# Substitutions in an antibody Fv against phosphoribosylglycinamide formyltransferase

The target is phosphoribosylglycinamide formyltransferase from Clostridium estertheticum, possibly a single domain of it.

Target sequence: MPIKEAVKIVMFKCDVSLTQLVHLLNEKYDCQDTIQNLEKKINKGTLKYREAEEIAEVLGYEIQWVKNRRLMC

Starting Fv, with heavy (HC) and light (LC) chains each numbered sequentially: VH: EVQLVESGGGLVQPGGSLRLSCAASGFTDDRALVHWVRQAPGKGLEWVASIKPSRGTTSYADSVKGRFTISADTSKNTAYLQMNSLRAEDTAVYYCARDGYRYGGGRGYIFAMPYWGQGTLVTVSS VL: DIQMTQSPSSLSASVGDRVTITCRASQSVSFHLAWYQQKPGKAPKLLIYSSSSLLSGVPSRFSGSRSGTDFTLTISSLQPEDFATYYCQQNFLSPYTFGQGTKVEIK

Predicted complex (target, then binder):
Amino acid sequence: MPIKEAVKIVMFKCDVSLTQLVHLLNEKYDCQDTIQNLEKKINKGTLKYREAEEIAEVLGYEIQWVKNRRLMC
Amino acid sequence: EVQLVESGGGLVQPGGSLRLSCAASGFTDDRALVHWVRQAPGKGLEWVASIKPSRGTTSYADSVKGRFTISADTSKNTAYLQMNSLRAEDTAVYYCARDGYRYGGGRGYIFAMPYWGQGTLVTVSS
Amino acid sequence: DIQMTQSPSSLSASVGDRVTITCRASQSVSFHLAWYQQKPGKAPKLLIYSSSSLLSGVPSRFSGSRSGTDFTLTISSLQPEDFATYYCQQNFLSPYTFGQGTKVEIK
């Protein structure tokens, strides 16, 4: 799933607006985003992995790497 | 094993000033919020102010805006509350509290205050 | 500001009783709700964060739940050490407001 769609679905499920998300991230983590800048990063898929993890955590989610069971690693 | 120790409380006249300190020991993360929470005698808990030490960004309760200033010195692992223009209704025990992490090292942010000091009493009286 | 309204303001209970305390937010706080225990002369102690997550070291008789803006703290079997005042707090938007508290007393 693209990060844009994943973030929007999770925000909807958690009843968290973009404005509230920016506030939560700026209060709880080491960032200082504007609403406009965060929206651009989400829409263009230019979030850093750390940023995606922080968004997930503050919304009650965890990003996981799941092993493909067909592949021998 | 984070420990917080408040100091600087005392008796002060209305209109006076005090500076409270919150010294932390043990592992702390400068990205985690530090809070001041007060409790007037026989009353409930009231959040006063927060600071993110890594960024210096602050927030305040309306009851103290313009009179109180929260600050942090990361090199001393200490937060401060400068209280000016004190009023009788500011009489309270002032607690320092801090957000934390489940695993340490900036992982698993706890959206609450797991660490509290013992409190320091501020009395504003003529 | 988001107001947190606790009920009841106080209750009397016996050891072994199931105790339920509720907290209502004046607007959505998502899951960002914590419960604290405070005994006389002591600092508050965190019990539950994120509505239902039990802090490590807190007895499993404590649990939290959420339905919309209504939050519940439950003590499944009250113990002598549980007589205290309990506070909810929203951690969603500053100001990070507390409920007025619920005093749990021995019957």

All structures and outcomes here are computed predictions, and real binding may differ.

(1) LC S30W is predicted to destabilize the complex relative to the starting design, the first baseline. In CDR-L1, the serine only grazes target C14. With tryptophan, the complex cannot be modelled reliably, so contacts do not explain the result, although the large ring may be hard to accommodate.

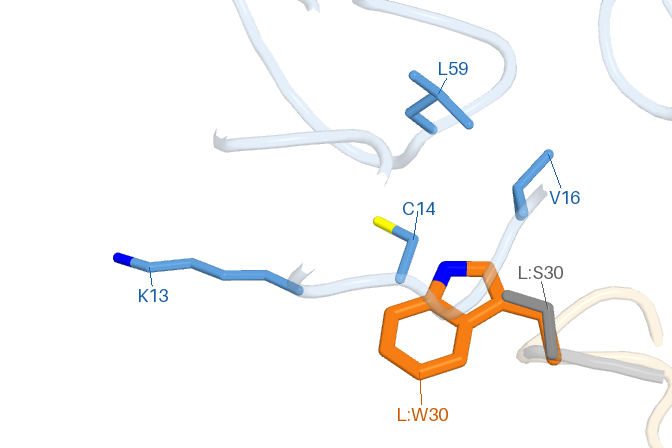
LC S30W beside target K13, C14, V16 and L59, with the old side chain gray, the new one orange and target residues blue. In every panel, a dashed line is a polar contact in that particular model; some don't hold up in repeat predictions, and the text doesn't count them.

(2) LC S30F with LC F92W scores below the baseline. LC F92, in CDR-L3, rests against target V16, Q20 and L24, a largely nonpolar surface suited to a phenyl ring. Both substitutions add bulk nearby, but the variant's placement is uncertain and neither can be blamed alone.

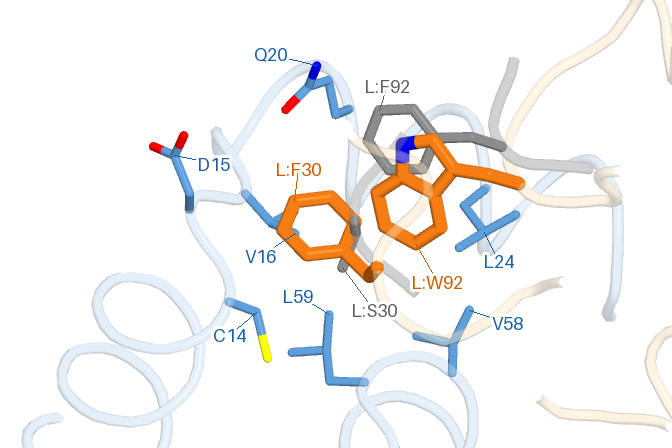
LC S30F and F92W with target C14, V16, Q20, L24 and L59.

(3) LC H32Y with LC F92W is strongly disfavored by the calculation. In the baseline, the CDR-L1 histidine touches target V58 and hydrogen bonds to its backbone. Larger rings may disturb this contact or the fit of LC 92, but no dependable binding geometry emerges to show which.

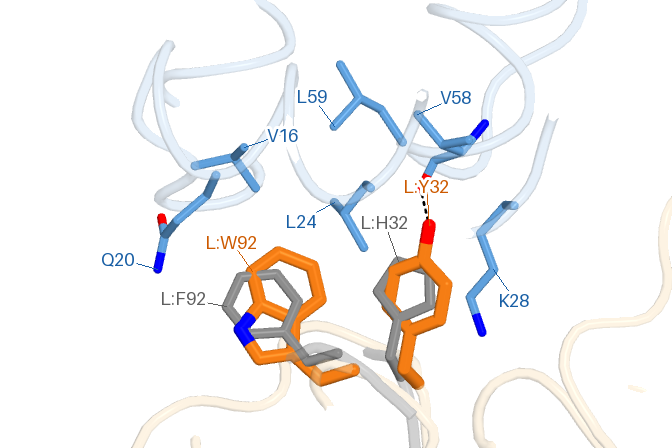
LC H32Y and F92W with target V16, Q20, L24, K28 and V58.

(4) LC S30L with LC Y96R is predicted to stabilize the complex and becomes the baseline. Where serine scarcely reaches target C14, leucine lies against C14, V16 and L59, a good hydrophobic match. In CDR-L3, arginine replaces the tyrosine's hydrogen bond to target E27 with a salt bridge, but brings positive charge near target K28. LC F92 also loses contact with target Q20.

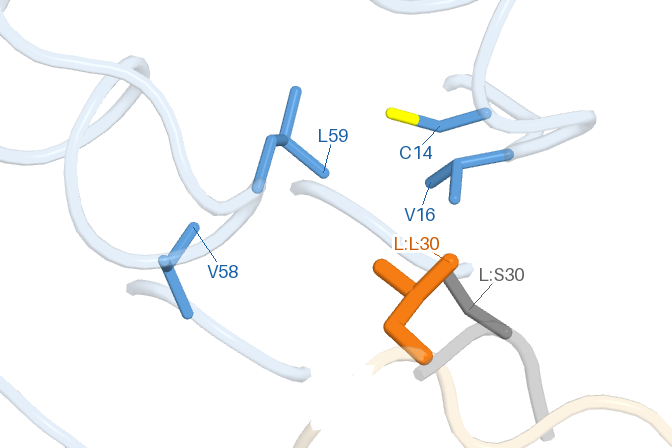
LC S30L with target C14, V16, V58 and L59.

(5) With the reversion LC R96Y, predicted affinity rises, and this variant is carried forward. Tyrosine recovers its hydrogen bond to target E27, suggesting that repulsion from target K28 may outweigh the arginine's salt bridge. LC L93 gains contact with target L24, while HC Y109 loses target K28. Only LC S30L now differs from the start, which isolates its benefit.

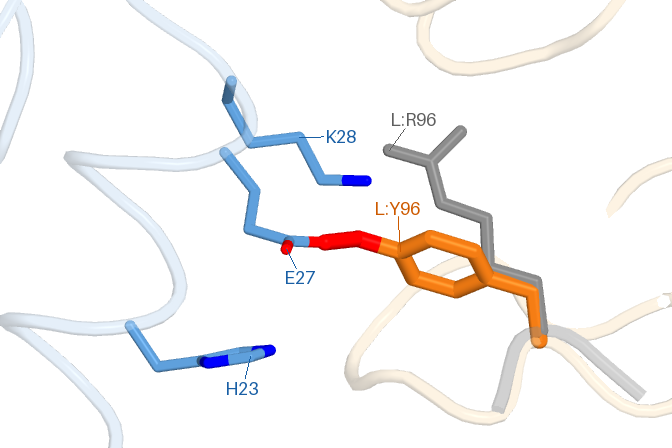
LC R96Y with target H23, E27 and K28.

(6) HC Y103D with HC F111W, both in CDR-H3, gives a better predicted binder and a new baseline. Tryptophan keeps the phenylalanine's contacts with target K28, Y29 and E57, adds V58, and hydrogen bonds to the K28 backbone, which a phenyl ring cannot do. LC H32 loses its packing against target V58. HC 103 has no consistent target contact as either residue, so tryptophan is the likelier contributor, though the two are not tested separately.

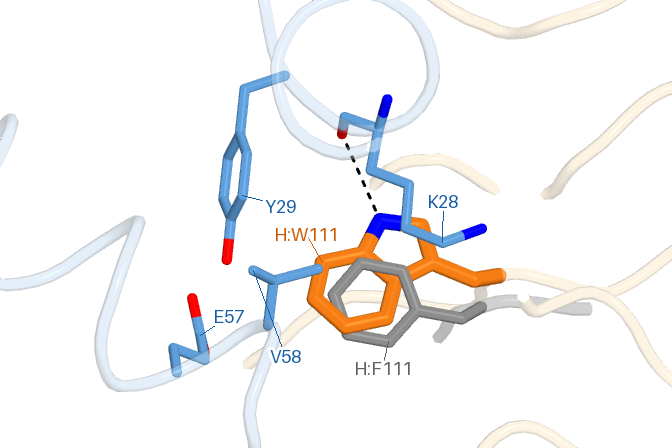
HC F111W with target K28, Y29, E57 and V58.

(7) HC S54D with LC L93F scores far below the baseline. In CDR-H2, a serine that just brushes target D30 becomes a negative charge beside that aspartate, and HC R55 loses contact with target C31. In CDR-L3, phenylalanine meets target Q20, H23 and L24, as leucine does. Charge repulsion is a plausible cause, but a poorer fit of the ring cannot be excluded.

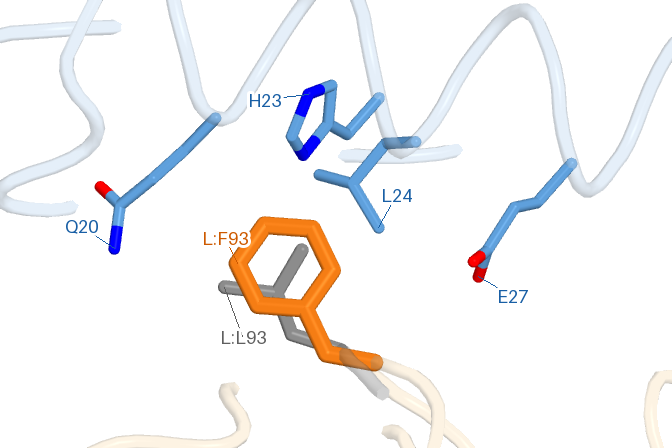
LC L93F with target Q20, H23, L24 and E27.

(8) With LC F31I, predicted affinity falls sharply. The CDR-L1 phenylalanine spans target V58 and G60 at the end of a helix, whereas isoleucine reaches only G60. LC H32 regains packing against target V58, but HC R55 loses target C31 and LC L93 loses target Q20. A flat ring appears to cover this surface better than a branched side chain.

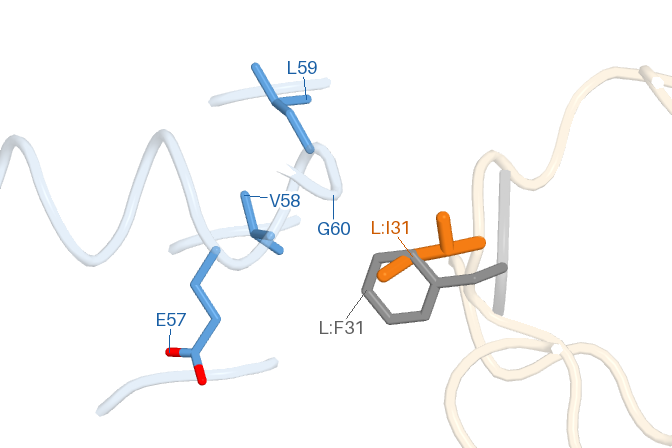
LC F31I with target E57, V58, L59 and G60.

(9) LC L30S with LC H32Y is predicted to destabilize the complex greatly. Serine trades the leucine's packing against target C14 and L59 for a hydrogen bond to the C14 backbone. Tyrosine keeps the histidine's bond to target V58 but loses target K28, and HC K52 and W111 each lose a hydrogen bond to the target backbone. Removing leucine probably contributes, given its earlier benefit.

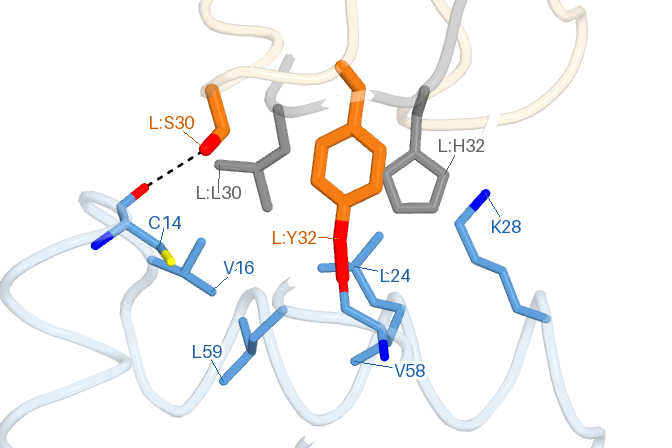
LC L30S and H32Y with target C14, K28, V58 and L59.

(10) HC I110L scores about level with the baseline and is not kept. Neither side chain at this CDR-H3 position engages the target consistently, which fits a neutral exchange of similar residues. An added contact between LC F31 and target L59 brings no evident gain.

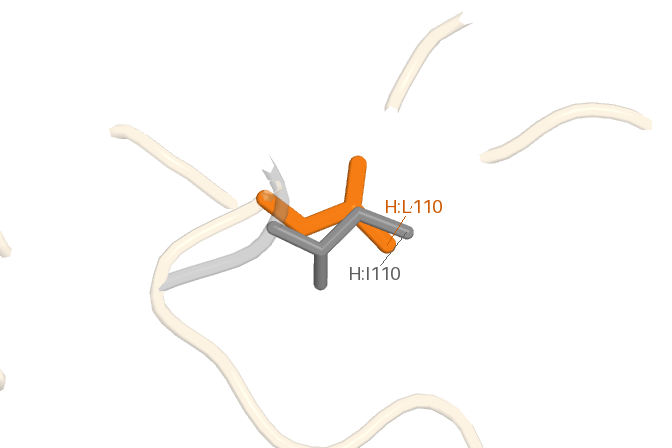
HC I110L, with no target residue near enough to draw.

(11) HC R55I with HC W111E gives a much poorer predicted binder. In CDR-H2, the arginine's salt bridge to target D30 and packing against D30 and C31 give way to a contact with target Q32. Glutamate at HC 111 only grazes target K28, giving up the tryptophan's hydrogen bond and broad packing. Either loss could account for the drop.

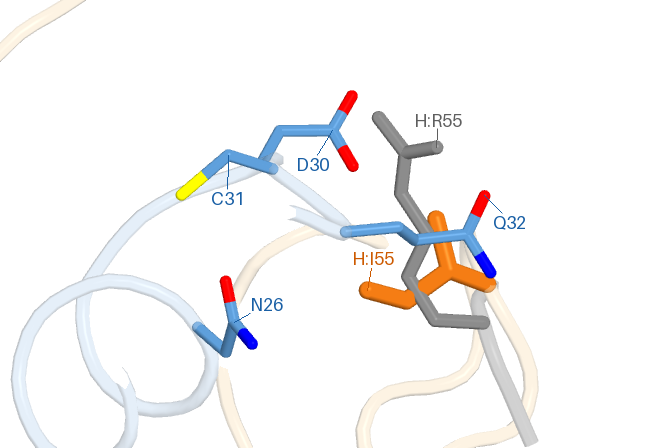
HC R55I with target N26, D30, C31 and Q32.

(12) HC R55Q with LC F31G is disfavored by the calculation. Glutamine hydrogen bonds to target D30 and touches Q32, but cannot form a salt bridge. Glycine removes the ring covering target V58 and G60, and HC W111 loses its hydrogen bond. The contacts do not explain why this pair costs less than LC F31I alone.

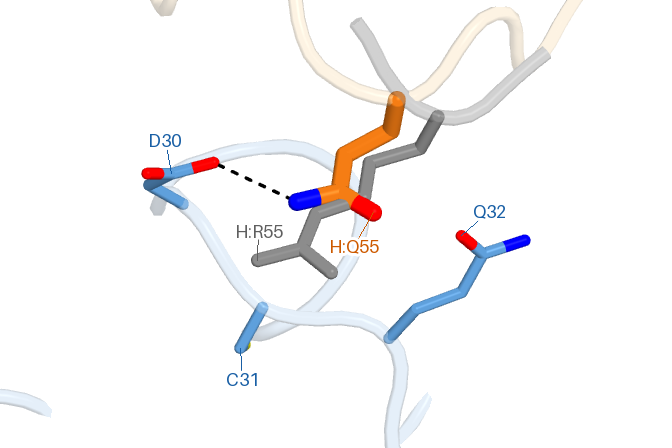
HC R55Q with target D30, C31 and Q32.

(13) HC R31F scores below the baseline. The CDR-H1 arginine lies against target D30, while phenylalanine makes no lasting target contact. Although no salt bridge is modelled here, a flexible, positive side chain probably suits the acidic neighbor better.

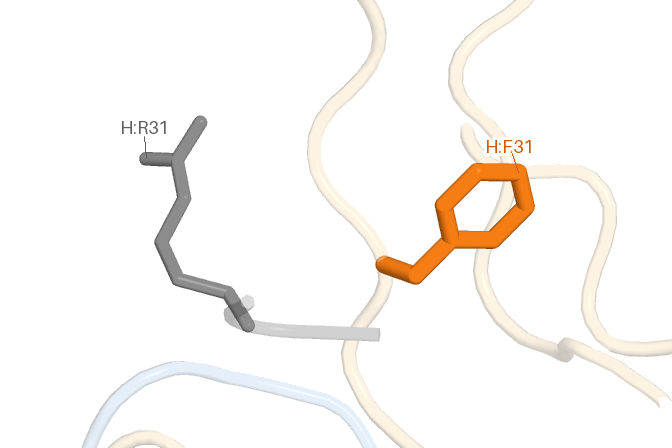
HC R31F, with the old binder overlaid on the new pose and no target residue near enough to draw.

(14) With HC L33N and LC F31G, predicted affinity falls steeply. HC 33, in CDR-H1, only skims target E27 as either residue, while glycine again gives up target V58 and G60. HC K52 loses its hydrogen bonds to the backbone of target N26 and Y29. New contacts, including a salt bridge from HC R107 to target E62, apparently do not compensate.

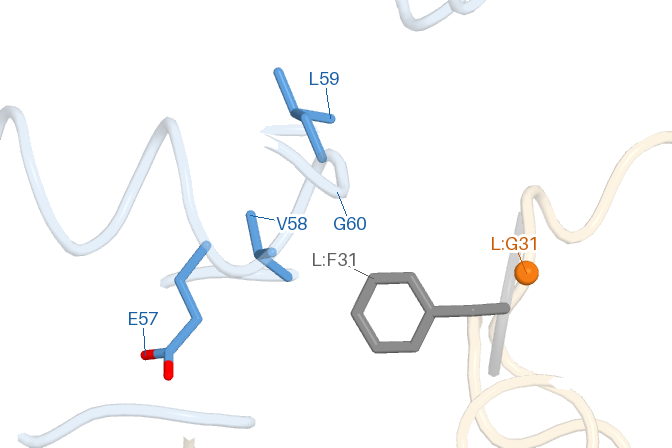
LC F31G with target E57, V58, L59 and G60.

(15) HC R55K with LC F31L is strongly disfavored by the calculation. Lysine keeps the charge but loses the salt bridge to target D30, instead bonding to the backbone of target C31 and touching Q32. Leucine, like isoleucine, reaches target G60 but not V58. HC K52 and W111 each lose a hydrogen bond, although HC D99 gains a salt bridge to target K28. Preserving charge and hydrophobicity seems insufficient when the shapes change.

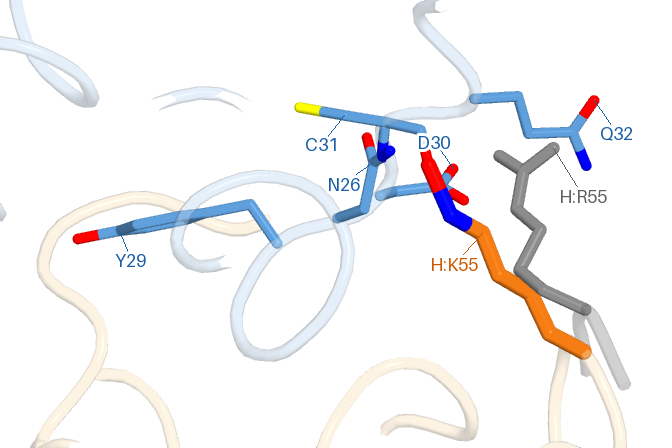
HC R55K with target N26, Y29, D30, C31 and Q32.

The best design is variant 6, carrying LC S30L, HC Y103D and HC F111W. It scores far above the start, and its interface is predicted with confidence.

Final sequence: VH: EVQLVESGGGLVQPGGSLRLSCAASGFTDDRALVHWVRQAPGKGLEWVASIKPSRGTTSYADSVKGRFTISADTSKNTAYLQMNSLRAEDTAVYYCARDGYRDGGGRGYIWAMPYWGQGTLVTVSS VL: DIQMTQSPSSLSASVGDRVTITCRASQSVLFHLAWYQQKPGKAPKLLIYSSSSLLSGVPSRFSGSRSGTDFTLTISSLQPEDFATYYCQQNFLSPYTFGQGTKVEIK

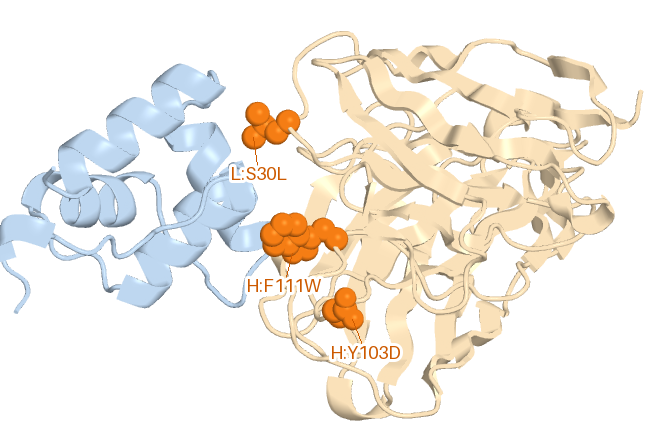
The final complex, with the target pale blue, the binder pale orange and side chains that differ from the start as orange spheres.

On the target's nonpolar surfaces, the predictions favor closely fitting side chains: leucine at LC 30 against target C14 and L59, and phenylalanine at LC 31 over target V58 and G60. LC F92 and L93 cover the helix around target L24. Tryptophan at HC 111, favored together with HC Y103D, spans target K28, Y29, E57 and V58.

At polar sites, the predictions favor arginines at HC 31 and 55 beside target D30, and neutral tyrosine at LC 96, where target E27 neighbors K28. The best design also keeps HC K52 and LC H32 for hydrogen bonds to the target backbone.

Single substitutions argue against tryptophan at LC 30, isoleucine at LC 31, arginine at LC 96 and phenylalanine at HC 31. With less certainty, paired substitutions argue against acidic residues at HC 54 or 111, larger rings at LC 32 or 92, other nonaromatic residues at LC 31, and replacing HC R55, even with lysine.